Sixteen Questions About a Nanobody and Its Target

The target is glucose-inhibited division protein B from Halomonas, and the binder is a nanobody.

Target sequence: MVVLALLALTACSDREEKVRQATLAVLVNQAEQLDGSRVATQGVVRHFEDPLHYWIEDEDLNRVEIFPHERIAPHLGETVRVVGVFEYSSAEGRRVTLESVEPIKTP

Starting nanobody: EVQLVESGGGLVQPGGSLRLSCAASGGTFSTDLMGWFRQAPGKEREFVAAIRLGDGYTAYADSVKGRFTISADNSKNTAYLQMNSLKPEDTAVYYCAKDSYPNGQDWGQGTLVTVSS

Co-folded model of the target and the binder:
Amino acid sequence: MVVLALLALTACSDREEKVRQATLAVLVNQAEQLDGSRVATQGVVRHFEDPLHYWIEDEDLNRVEIFPHERIAPHLGETVRVVGVFEYSSAEGRRVTLESVEPIKTP
Amino acid sequence: EVQLVESGGGLVQPGGSLRLSCAASGGTFSTDLMGWFRQAPGKEREFVAAIRLGDGYTAYADSVKGRFTISADNSKNTAYLQMNSLKPEDTAVYYCAKDSYPNGQDWGQGTLVTVSS
């Protein structure tokens, strides 16, 4: 009898969010806690050429680096929604390795 | 690695003012950000203010807009936070931060600001 209830709870709780919706502000403020998580976030694609790197940023200057460069570079200047693995370390900062990227409407 | 030295914290009465300074080692690049976060006892660290060094663009947390002003003097590699109209809820350790590629964020040691009668 209890076994059926446990199985039902386990099956119903498989809604465990594998992709966490997070603003750039949350990713900046809680980077240590979110290290290793899959995240969905959005921002405007920027780059700098020396050294070459790409990031997305919001109006408050919260930002994360985006990899790989070949998948984000076509979106330079666009507002995008990205999904990917978020990582943080003191050596490499905040970064997202893309699983998907799509342009979204600019405000 | 960037080293950051904060100064200017202390005890002040409600309504008072303080000016925090953060001197950074290393170079200054146009995409670098400098700013402050704060952490009250038992609470999570929260964003306060930031400035982009190349063009002076500033951002503020809503809780400090109109009361705090961030500025930078790139020739001294130093950022400043002018804190006016201080309230008891502004009491926290204030951490300077610098965000630069590739290391991301480097942190200062923190300076305590106490706003109390």
């Amino acid at each position: 009898m209890v076994v059926l209830a446990l199985l039902a709870l386990t099956a119903c709780s498989d809604r465990e969010e594998k992709v966490r919706q997070a603003t750039l502000a949350v990713l900046v403020n809680q980077a240590e806690q979110l290290d290793g998580s899959r995240v969905a976030t959005q921002g405007v694609v920027r780059h700098f050429e020396d050294p070459l790197h790409y990031w997305i940023e919001d109006e408050d200057l919260n930002r994360v680096e985006i990899f790989p460069h070949e998948r984000i570079a076509p979106h330079l200047g666009e507002t995008v929604r990205v999904v990917g693995v978020f990582e943080y370390s003191s050596a490499e900062g905040r970064r997202v390795t893309l699983e998907s990227v799509e342009p979204i409407k600019t405000p | 690695e960037v080293q950051l030295v904060e100064s200017g914290g202390g005890l002040v009465q409600p309504g008072g003012s303080l000016r925090l300074s953060c001197a950074a080692s290393g170079g200054t690049f146009s995409t670098d950000l400098m700013g402050w976060f704060r952490q009250a006892p038992g609470k999570e660290r929260e964003f306060v203010a930031a400035i982009r060094l190349g063009d002076g663009y500033t951002a503020y947390a809503d809780s400090v807009k109109g009361r705090f002003t961030i500025s930078a003097d790139n020739s001294k590699n130093t950022a400043y936070l002018q804190m006016n109209s201080l309230k008891p809820e502004d009491t926290a350790v204030y951490y300077c931060a610098k965000d630069s590629y590739p290391n991301g964020q480097d942190w200062g040691q923190g300076t305590l600001v106490t706003v109390s009668s």

Nothing here was tested at the bench: the structures and every effect on binding are a model's predictions. Residues are numbered sequentially along each chain shown, not by an antibody scheme.

True or false: tryptophan in place of Tyr57, together with serine in place of Asp99, would boost the nanobody's affinity for the target. In the starting design, the first incumbent, Tyr57 in CDR2 packs against the target's Leu61. Asp99 in CDR3 forms salt bridges with the target's Arg63 and Arg94, and its backbone hydrogen-bonds to Arg63.

Prediction: False; affinity goes down, and by a large margin. The model finds no reliable placement for this candidate, so there are no new contacts to read. A likely factor is that serine has no charge to offer the two arginines. The incumbent stays.

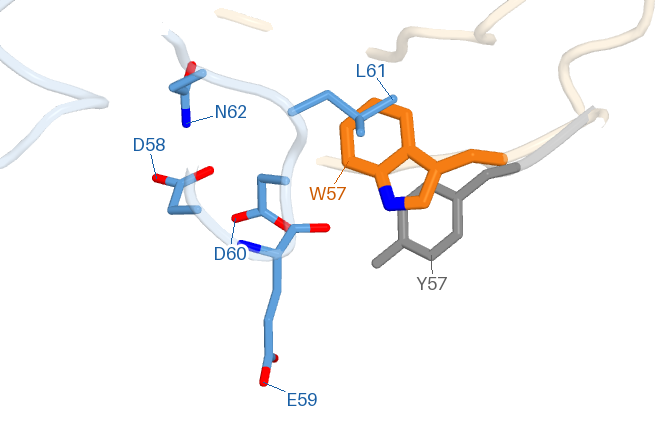
Tryptophan in place of Tyr57, near the target's Glu59, Asp60 and Leu61; the old side chain is gray, the new one orange and the target's residues blue. In every panel, a dashed line is a polar contact in that particular model; a bond that most other predictions lack is treated as absent in the text.

Could you please describe how the candidate with isoleucine in place of Arg52 and tyrosine in place of Ala59 fares against the target compared with the incumbent? Both positions are in CDR2. Arg52 forms a salt bridge with the target's Glu57, and the small Ala59 sits against the target's Asp60.

Prediction: It fares far worse. Again the modelled complex is too uncertain to show what the new side chains touch. Isoleucine cannot pair with Glu57's negative charge, which probably hurts, though the bulkier Tyr59 may share the blame. Neither replacement is kept.

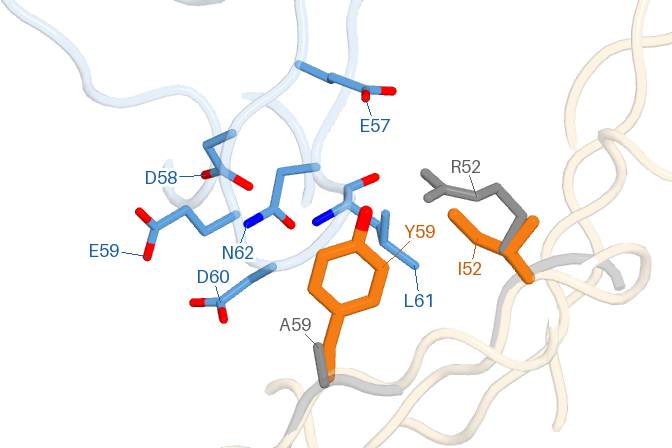
Isoleucine in place of Arg52 and tyrosine in place of Ala59, with the target's Glu57, Asp60 and Leu61.

Characterise the effect on binding of asparagine in place of Asp99 and glycine in place of Ser100. These are neighbours in CDR3. Asp99 has the salt bridges to the target's Arg63 and Arg94 and the backbone hydrogen bond to Arg63; Ser100 makes only light contact with Arg63.

Prediction: Unfavourable: binding suffers badly. No trustworthy pose emerges. Asparagine is close to aspartate in size but neutral, so the missing charge is a plausible cause, with the glycine's part unknown. The incumbent is unchanged.

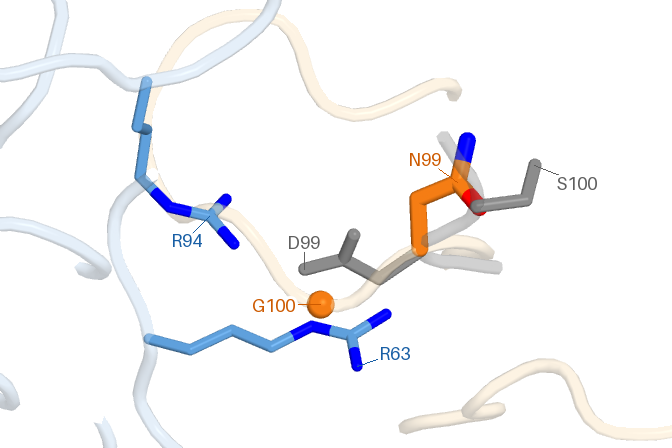
Asparagine in place of Asp99 and glycine in place of Ser100, beside the target's Arg63 and Arg94.

I was wondering whether you might tell me if a triple change makes this nanobody a weaker binder of the target: aspartate in place of Tyr57, leucine in place of Ala59 and asparagine in place of Tyr101. Tyr57 packs on the target's Leu61, and Ala59 on its Asp60. Tyr101, in CDR3, packs on the target's Pro51, His53 and Glu65.

Prediction: Yes, a much weaker binder. The model cannot place the candidate with confidence. One possible reason is that Asp57 brings a negative charge towards a stretch of the target that already holds Glu57, Glu59 and Asp60. With three replacements at once, no single one can be blamed, and all are dropped.

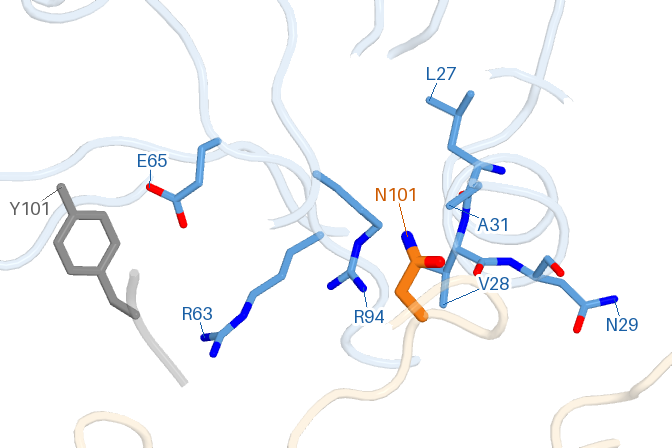
Asparagine in place of Tyr101, in a view that includes the target's Arg63, Glu65 and Arg94.

Do tryptophan in place of Asp32 and glutamine in place of Asp99 disrupt the nanobody's association with the target? Asp32, in CDR1, only grazes the target's Arg63. Asp99 holds the salt bridges to Arg63 and Arg94, plus the backbone hydrogen bond to Arg63.

Prediction: Yes, association is severely disrupted. The predicted arrangement is not dependable enough to list contacts. Both replacements remove a negative charge near Arg63, which probably weakens the attraction there. The incumbent keeps both aspartates.

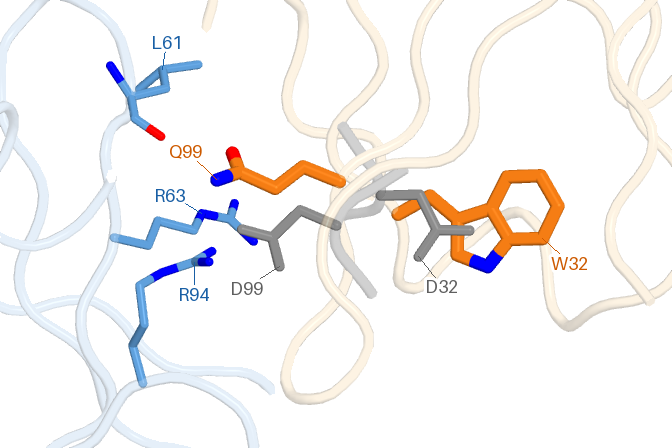
Tryptophan in place of Asp32 and glutamine in place of Asp99, with the target's Leu61, Arg63 and Arg94.

We would like to know, if possible, whether arginine in place of Leu33 and tyrosine in place of Gln105 should be considered a downgrade from the incumbent. Leu33, in CDR1, packs on the target's Leu61 and Arg63. Gln105, late in CDR3, lightly touches the target's Tyr88 and Arg94.

Prediction: Yes, a clear downgrade, though not among the most drastic. No firm pose is available. Arg33 would put a positive charge where a greasy side chain had faced Arg63, and the like charges may repel. Tyr105's contribution cannot be separated, and neither change is carried forward.

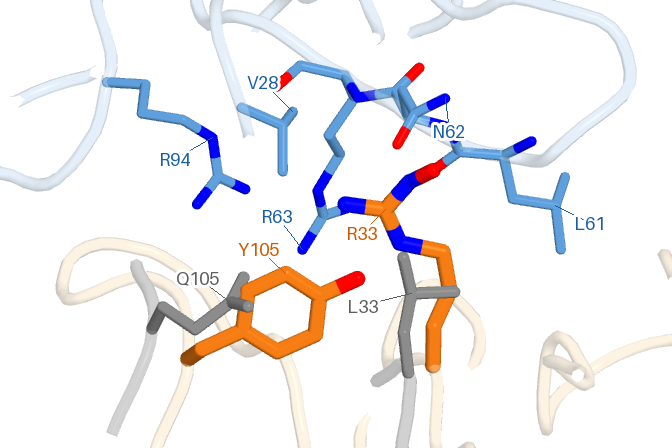
Arginine in place of Leu33 and tyrosine in place of Gln105, with the target's Leu61, Arg63 and Arg94.

True or false: phenylalanine in place of Tyr57, with glutamine in place of Ala59, would boost the nanobody's affinity for the target. Tyr57 rests on the target's Leu61 and Ala59 on its Asp60.

Prediction: False; affinity drops sharply. The model offers no settled view of the new contacts. Phenylalanine keeps the aromatic ring and loses only the hydroxyl, while glutamine is much larger than alanine, so crowding at position 59 is one possible explanation. The pair leaves the question open, and the incumbent stands.

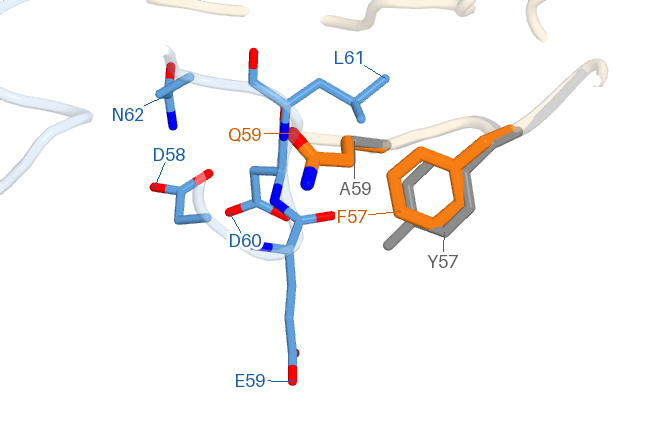
Phenylalanine in place of Tyr57 and glutamine in place of Ala59, with the target's Glu59, Asp60 and Leu61.

Could you please describe how serine in place of Asp99 and tryptophan in place of Tyr101 fare together against the target? Asp99 makes its charged contacts with the target's Arg63 and Arg94 and its backbone hydrogen bond to Arg63. Tyr101 packs on the target's Pro51, His53 and Glu65.

Prediction: They fare far worse than the incumbent. The candidate's position on the target is left unresolved. Losing the negative charge at position 99 is again a reasonable suspect, but the larger ring at 101 could matter too. Both replacements are set aside.

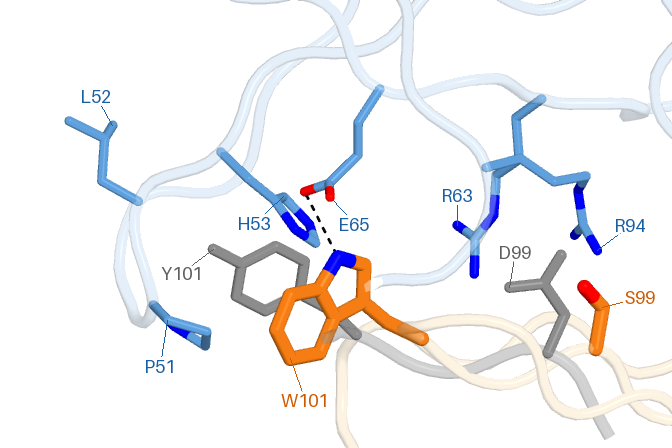
Serine in place of Asp99 and tryptophan in place of Tyr101, near the target's His53, Arg63, Glu65 and Arg94.

Characterise the effect on binding of glutamate in place of Asp99 and phenylalanine in place of Gln105. Asp99 has its salt bridges to the target's Arg63 and Arg94 and its backbone hydrogen bond to Arg63; Gln105 touches Tyr88 and Arg94 only lightly.

Prediction: Favourable: binding improves. The modelled pose shifts. Glu99 now makes only slight contact with Arg63, and Phe105 has no lasting contact. Elsewhere, Phe29 and Tyr101 pack on the target's Phe48 and Ala59 reaches Leu61, while Tyr101 leaves Glu65 and Asn103 loses a hydrogen bond to the backbone of Ser90. The added nonpolar contacts may help, but the result can't be assigned to either replacement. Both are carried forward in a new incumbent.

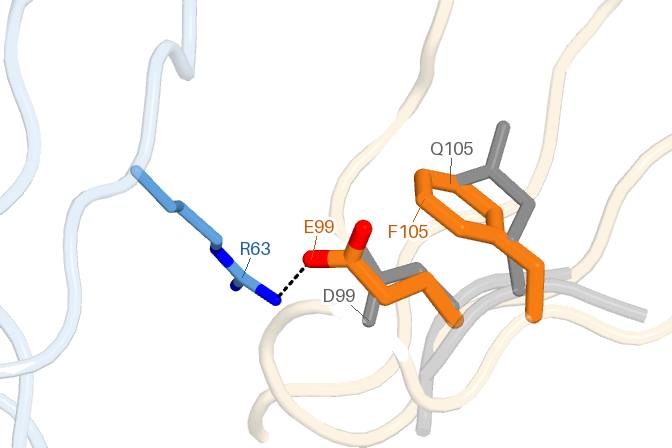
Glutamate in place of Asp99 and phenylalanine in place of Gln105, with the target's Arg63.

I was wondering whether you might tell me if phenylalanine in place of Tyr101 and asparagine in place of Pro102 make this nanobody a weaker binder of the target. In the new incumbent, Tyr101 packs on the target's Phe48, Pro51, His53 and Trp55. Pro102 packs on Trp55, Arg63 and Glu65.

Prediction: Yes, a far weaker binder. The pose is too doubtful to interpret. Asparagine is polar and a poorer match than proline for the face of Trp55, which may be part of the cause; the lost tyrosine hydroxyl may be another. The incumbent remains.

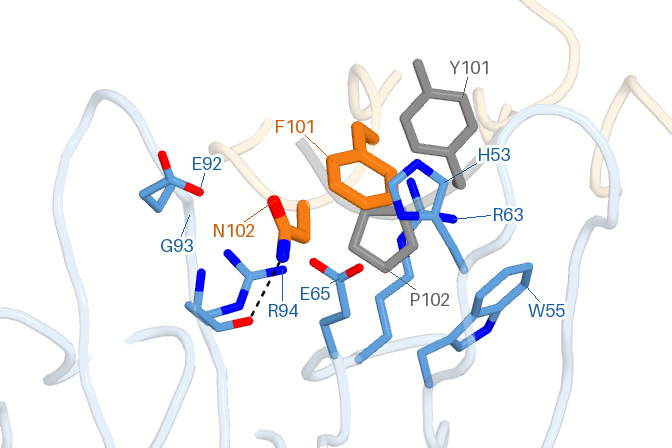
Phenylalanine in place of Tyr101 and asparagine in place of Pro102, with the target's His53, Trp55, Arg63 and Glu65.

Do glycine in place of Asn103 and leucine in place of Gly104 disrupt the nanobody's association with the target? Asn103 lightly touches the target's Ser90, Ala91, Glu92 and Gly93, and Gly104 has no steady contact.

Prediction: No, association is strongly promoted. Leu104 now packs on the target's Ala91, Glu92 and Gly93, while Gly103 makes light contact with Tyr88, Gly93 and Arg94. The backbone of Glu99 regains a hydrogen bond to Arg63, though Tyr101 gives up Phe48 and Trp55. Leucine probably helps by adding a nonpolar side chain where there was none. Both replacements join the incumbent.

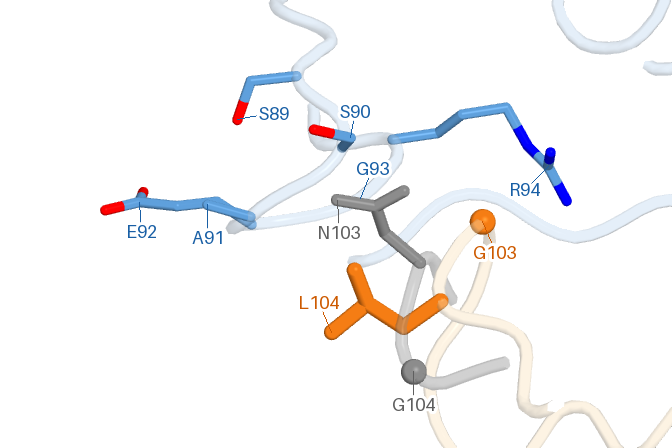
Glycine in place of Asn103 and leucine in place of Gly104, with the target's Ala91, Glu92 and Gly93.

We would like to know, if possible, whether phenylalanine in place of Leu33 and arginine in place of Pro102 should be considered a downgrade from the incumbent. Leu33 packs on the target's Leu61 and Arg63. Pro102 packs on Trp55, Arg63, Val64 and Glu65, and shares a backbone-to-backbone hydrogen bond with Arg94.

Prediction: Yes, a severe downgrade. The model reaches no firm answer about where the new side chains go. Arg102 would add positive charge close to the target's Arg63 and Arg94, a plausible source of repulsion, but Phe33 may contribute. The incumbent keeps Leu33 and Pro102.

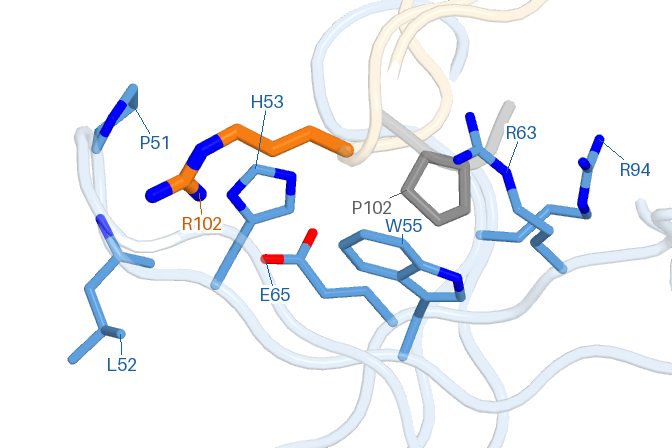
Arginine in place of Pro102, near the target's Trp55, Arg63, Glu65 and Arg94.

True or false: valine in place of Leu33, histidine in place of Arg52 and phenylalanine in place of Tyr101 would together boost the nanobody's affinity for the target. Leu33 packs on the target's Leu61 and Arg63, and Tyr101 on its Pro51 and His53. Arg52 pairs with Glu57, despite lying near the like-charged Arg46.

Prediction: False; affinity falls a long way. This time there are contacts to read. Val33 keeps Arg63 but not Leu61, His52 packs on Leu61 without the salt bridge, and Phe101 keeps Pro51 and His53. Asp55 gains a salt bridge with Arg46, and Glu99 packs on Arg63. Phe29 loses Phe48, while Thr31 loses Trp55 and its backbone hydrogen bond to Arg63. The missing Arg52–Glu57 pair is a likely contributor, not a proven one. All three replacements are dropped.

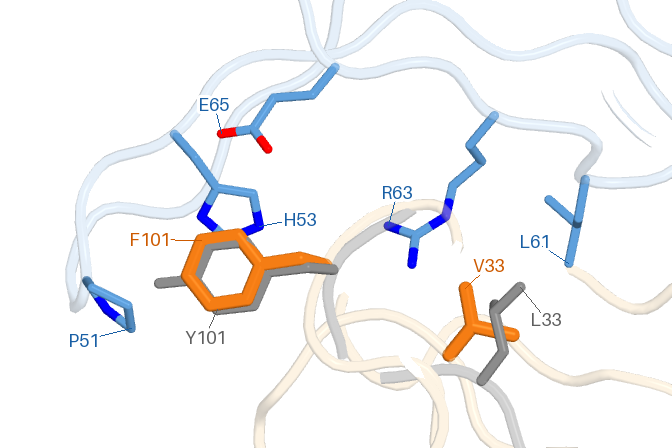
Valine in place of Leu33 and phenylalanine in place of Tyr101, with the target's Pro51, His53, Leu61 and Arg63.

Could you please describe how the candidate with tyrosine in place of Arg52 and isoleucine in place of Tyr57 fares against the target? Arg52 has its salt bridge with Glu57. Tyr57 packs on the target's Glu59 and Leu61, and its side chain hydrogen-bonds to the backbone of Glu59.

Prediction: It fares far worse than the incumbent. Tyr52 is busy, packing on Arg46, Phe48, Trp55, Glu57 and Leu61 and hydrogen-bonding to Trp55 and Glu57. Ile57, however, only brushes Arg46 and Leu61. Phe29 and Thr31 lose the same contacts as in the preceding candidate. Isoleucine cannot replace tyrosine's side-chain hydrogen bond, which may outweigh the gains at 52. The incumbent is retained.

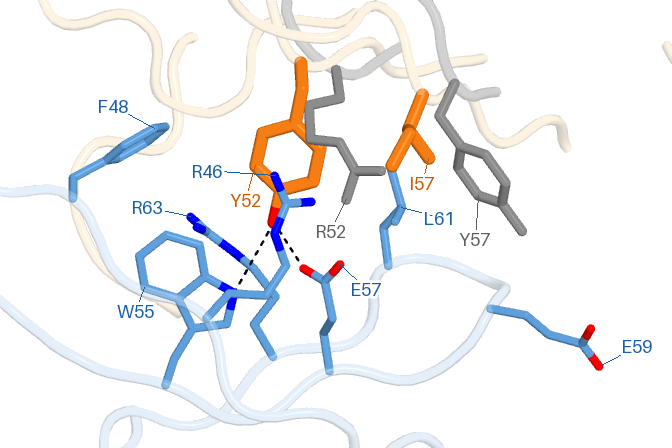
Tyrosine in place of Arg52 and isoleucine in place of Tyr57, with the target's Arg46, Trp55, Glu57, Glu59 and Leu61.

Characterise the effect on binding of alanine in place of Thr31, valine in place of Ala59 and phenylalanine in place of Ser100. Thr31 packs on the target's Phe48 and Trp55 and has a backbone hydrogen bond to Arg63. Ala59 packs on Asp60 and Leu61, and Ser100 lightly touches His53 and Arg63.

Prediction: Favourable: binding improves. Yet Ala31 only skims Phe48, Val59 keeps the same two partners, and Phe100 has just a light touch on His53. Arg52 gains packing on Arg46 and Leu61, while the backbone of Glu99 loses its hydrogen bond to Arg63. These mixed contacts don't clearly explain the gain. All three replacements enter the incumbent as a set.

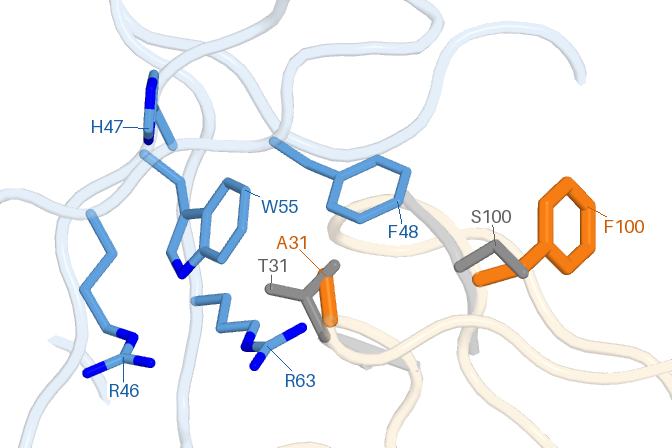
Alanine in place of Thr31 and phenylalanine in place of Ser100, with the target's Phe48, Trp55 and Arg63.

I was wondering whether you might tell me if aspartate in place of Phe29 and histidine in place of Tyr57 make this nanobody a weaker binder of the target. Phe29 has no steady contact in the incumbent. Tyr57 packs on Glu59 and Leu61 and hydrogen-bonds through its side chain to the backbone of Glu59.

Prediction: Not weaker, just about equivalent. Asp29 packs on Phe48, and His57 keeps both Leu61 and the hydrogen bond to Glu59's backbone. Glu99's backbone regains its bond to Arg63, while Arg52 no longer packs on Arg46. Histidine's ability to preserve that hydrogen bond may explain why little changes. With no gain, the incumbent keeps Phe29 and Tyr57.

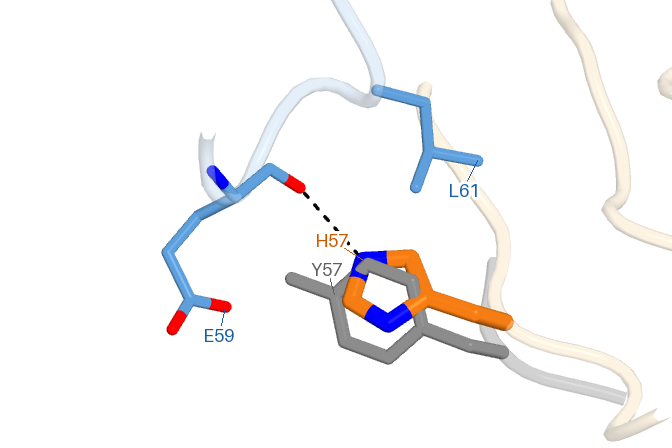
Histidine in place of Tyr57, with the target's Glu59 and Leu61.

The overall best is therefore the incumbent carrying Ala31, Val59, Glu99, Phe100, Gly103, Leu104 and Phe105. It is predicted to bind far better than the starting design.

Final nanobody: EVQLVESGGGLVQPGGSLRLSCAASGGTFSADLMGWFRQAPGKEREFVAAIRLGDGYTVYADSVKGRFTISADNSKNTAYLQMNSLKPEDTAVYYCAKEFYPGLFDWGQGTLVTVSS

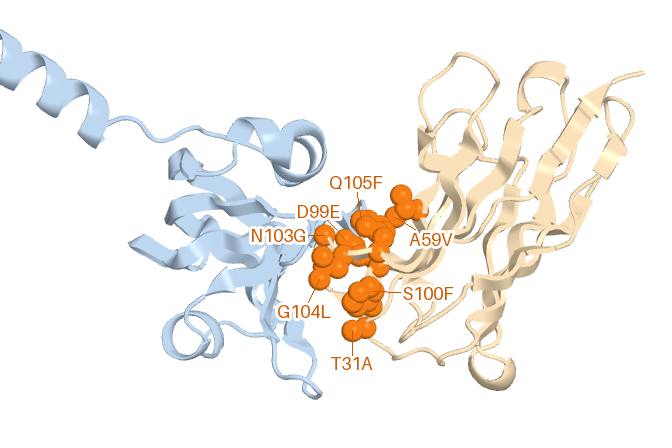
The whole final complex, with the target pale blue, the nanobody pale orange and the side chains that differ from the start shown as orange spheres.

What does this target want from a binder? The replacements always came in groups, so these lessons are what the predictions favor, not isolated effects.

At position 99, they favor a negative charge facing the target's Arg63 and Arg94. Serine, asparagine and glutamine all appear in losing candidates, while glutamate appears in a winning one and ends in a salt bridge with Arg94. At position 52, arginine suits Glu57; isoleucine, histidine and tyrosine all came with large losses.

Position 57 seems to want a side chain that can both pack on Leu61 and hydrogen-bond to the backbone of Glu59. Tyrosine does this and histidine holds level, whereas candidates with tryptophan, phenylalanine, aspartate or isoleucine fall behind. Next to it, position 59 favors something small: alanine or valine, rather than leucine, glutamine or tyrosine.

Leucine at 33, tyrosine at 101 and proline at 102 are best left alone, since every candidate that changed them lost, though always alongside other changes. Leucine at 104, introduced with Gly103, gives the binder a nonpolar hold on Ala91, Glu92 and Gly93. Positions 29 and 31 look more forgiving.

Above all, avoid giving up the negative charge at 99 or the positive charge at 52, adding positive charge near Arg63, and crowding position 59.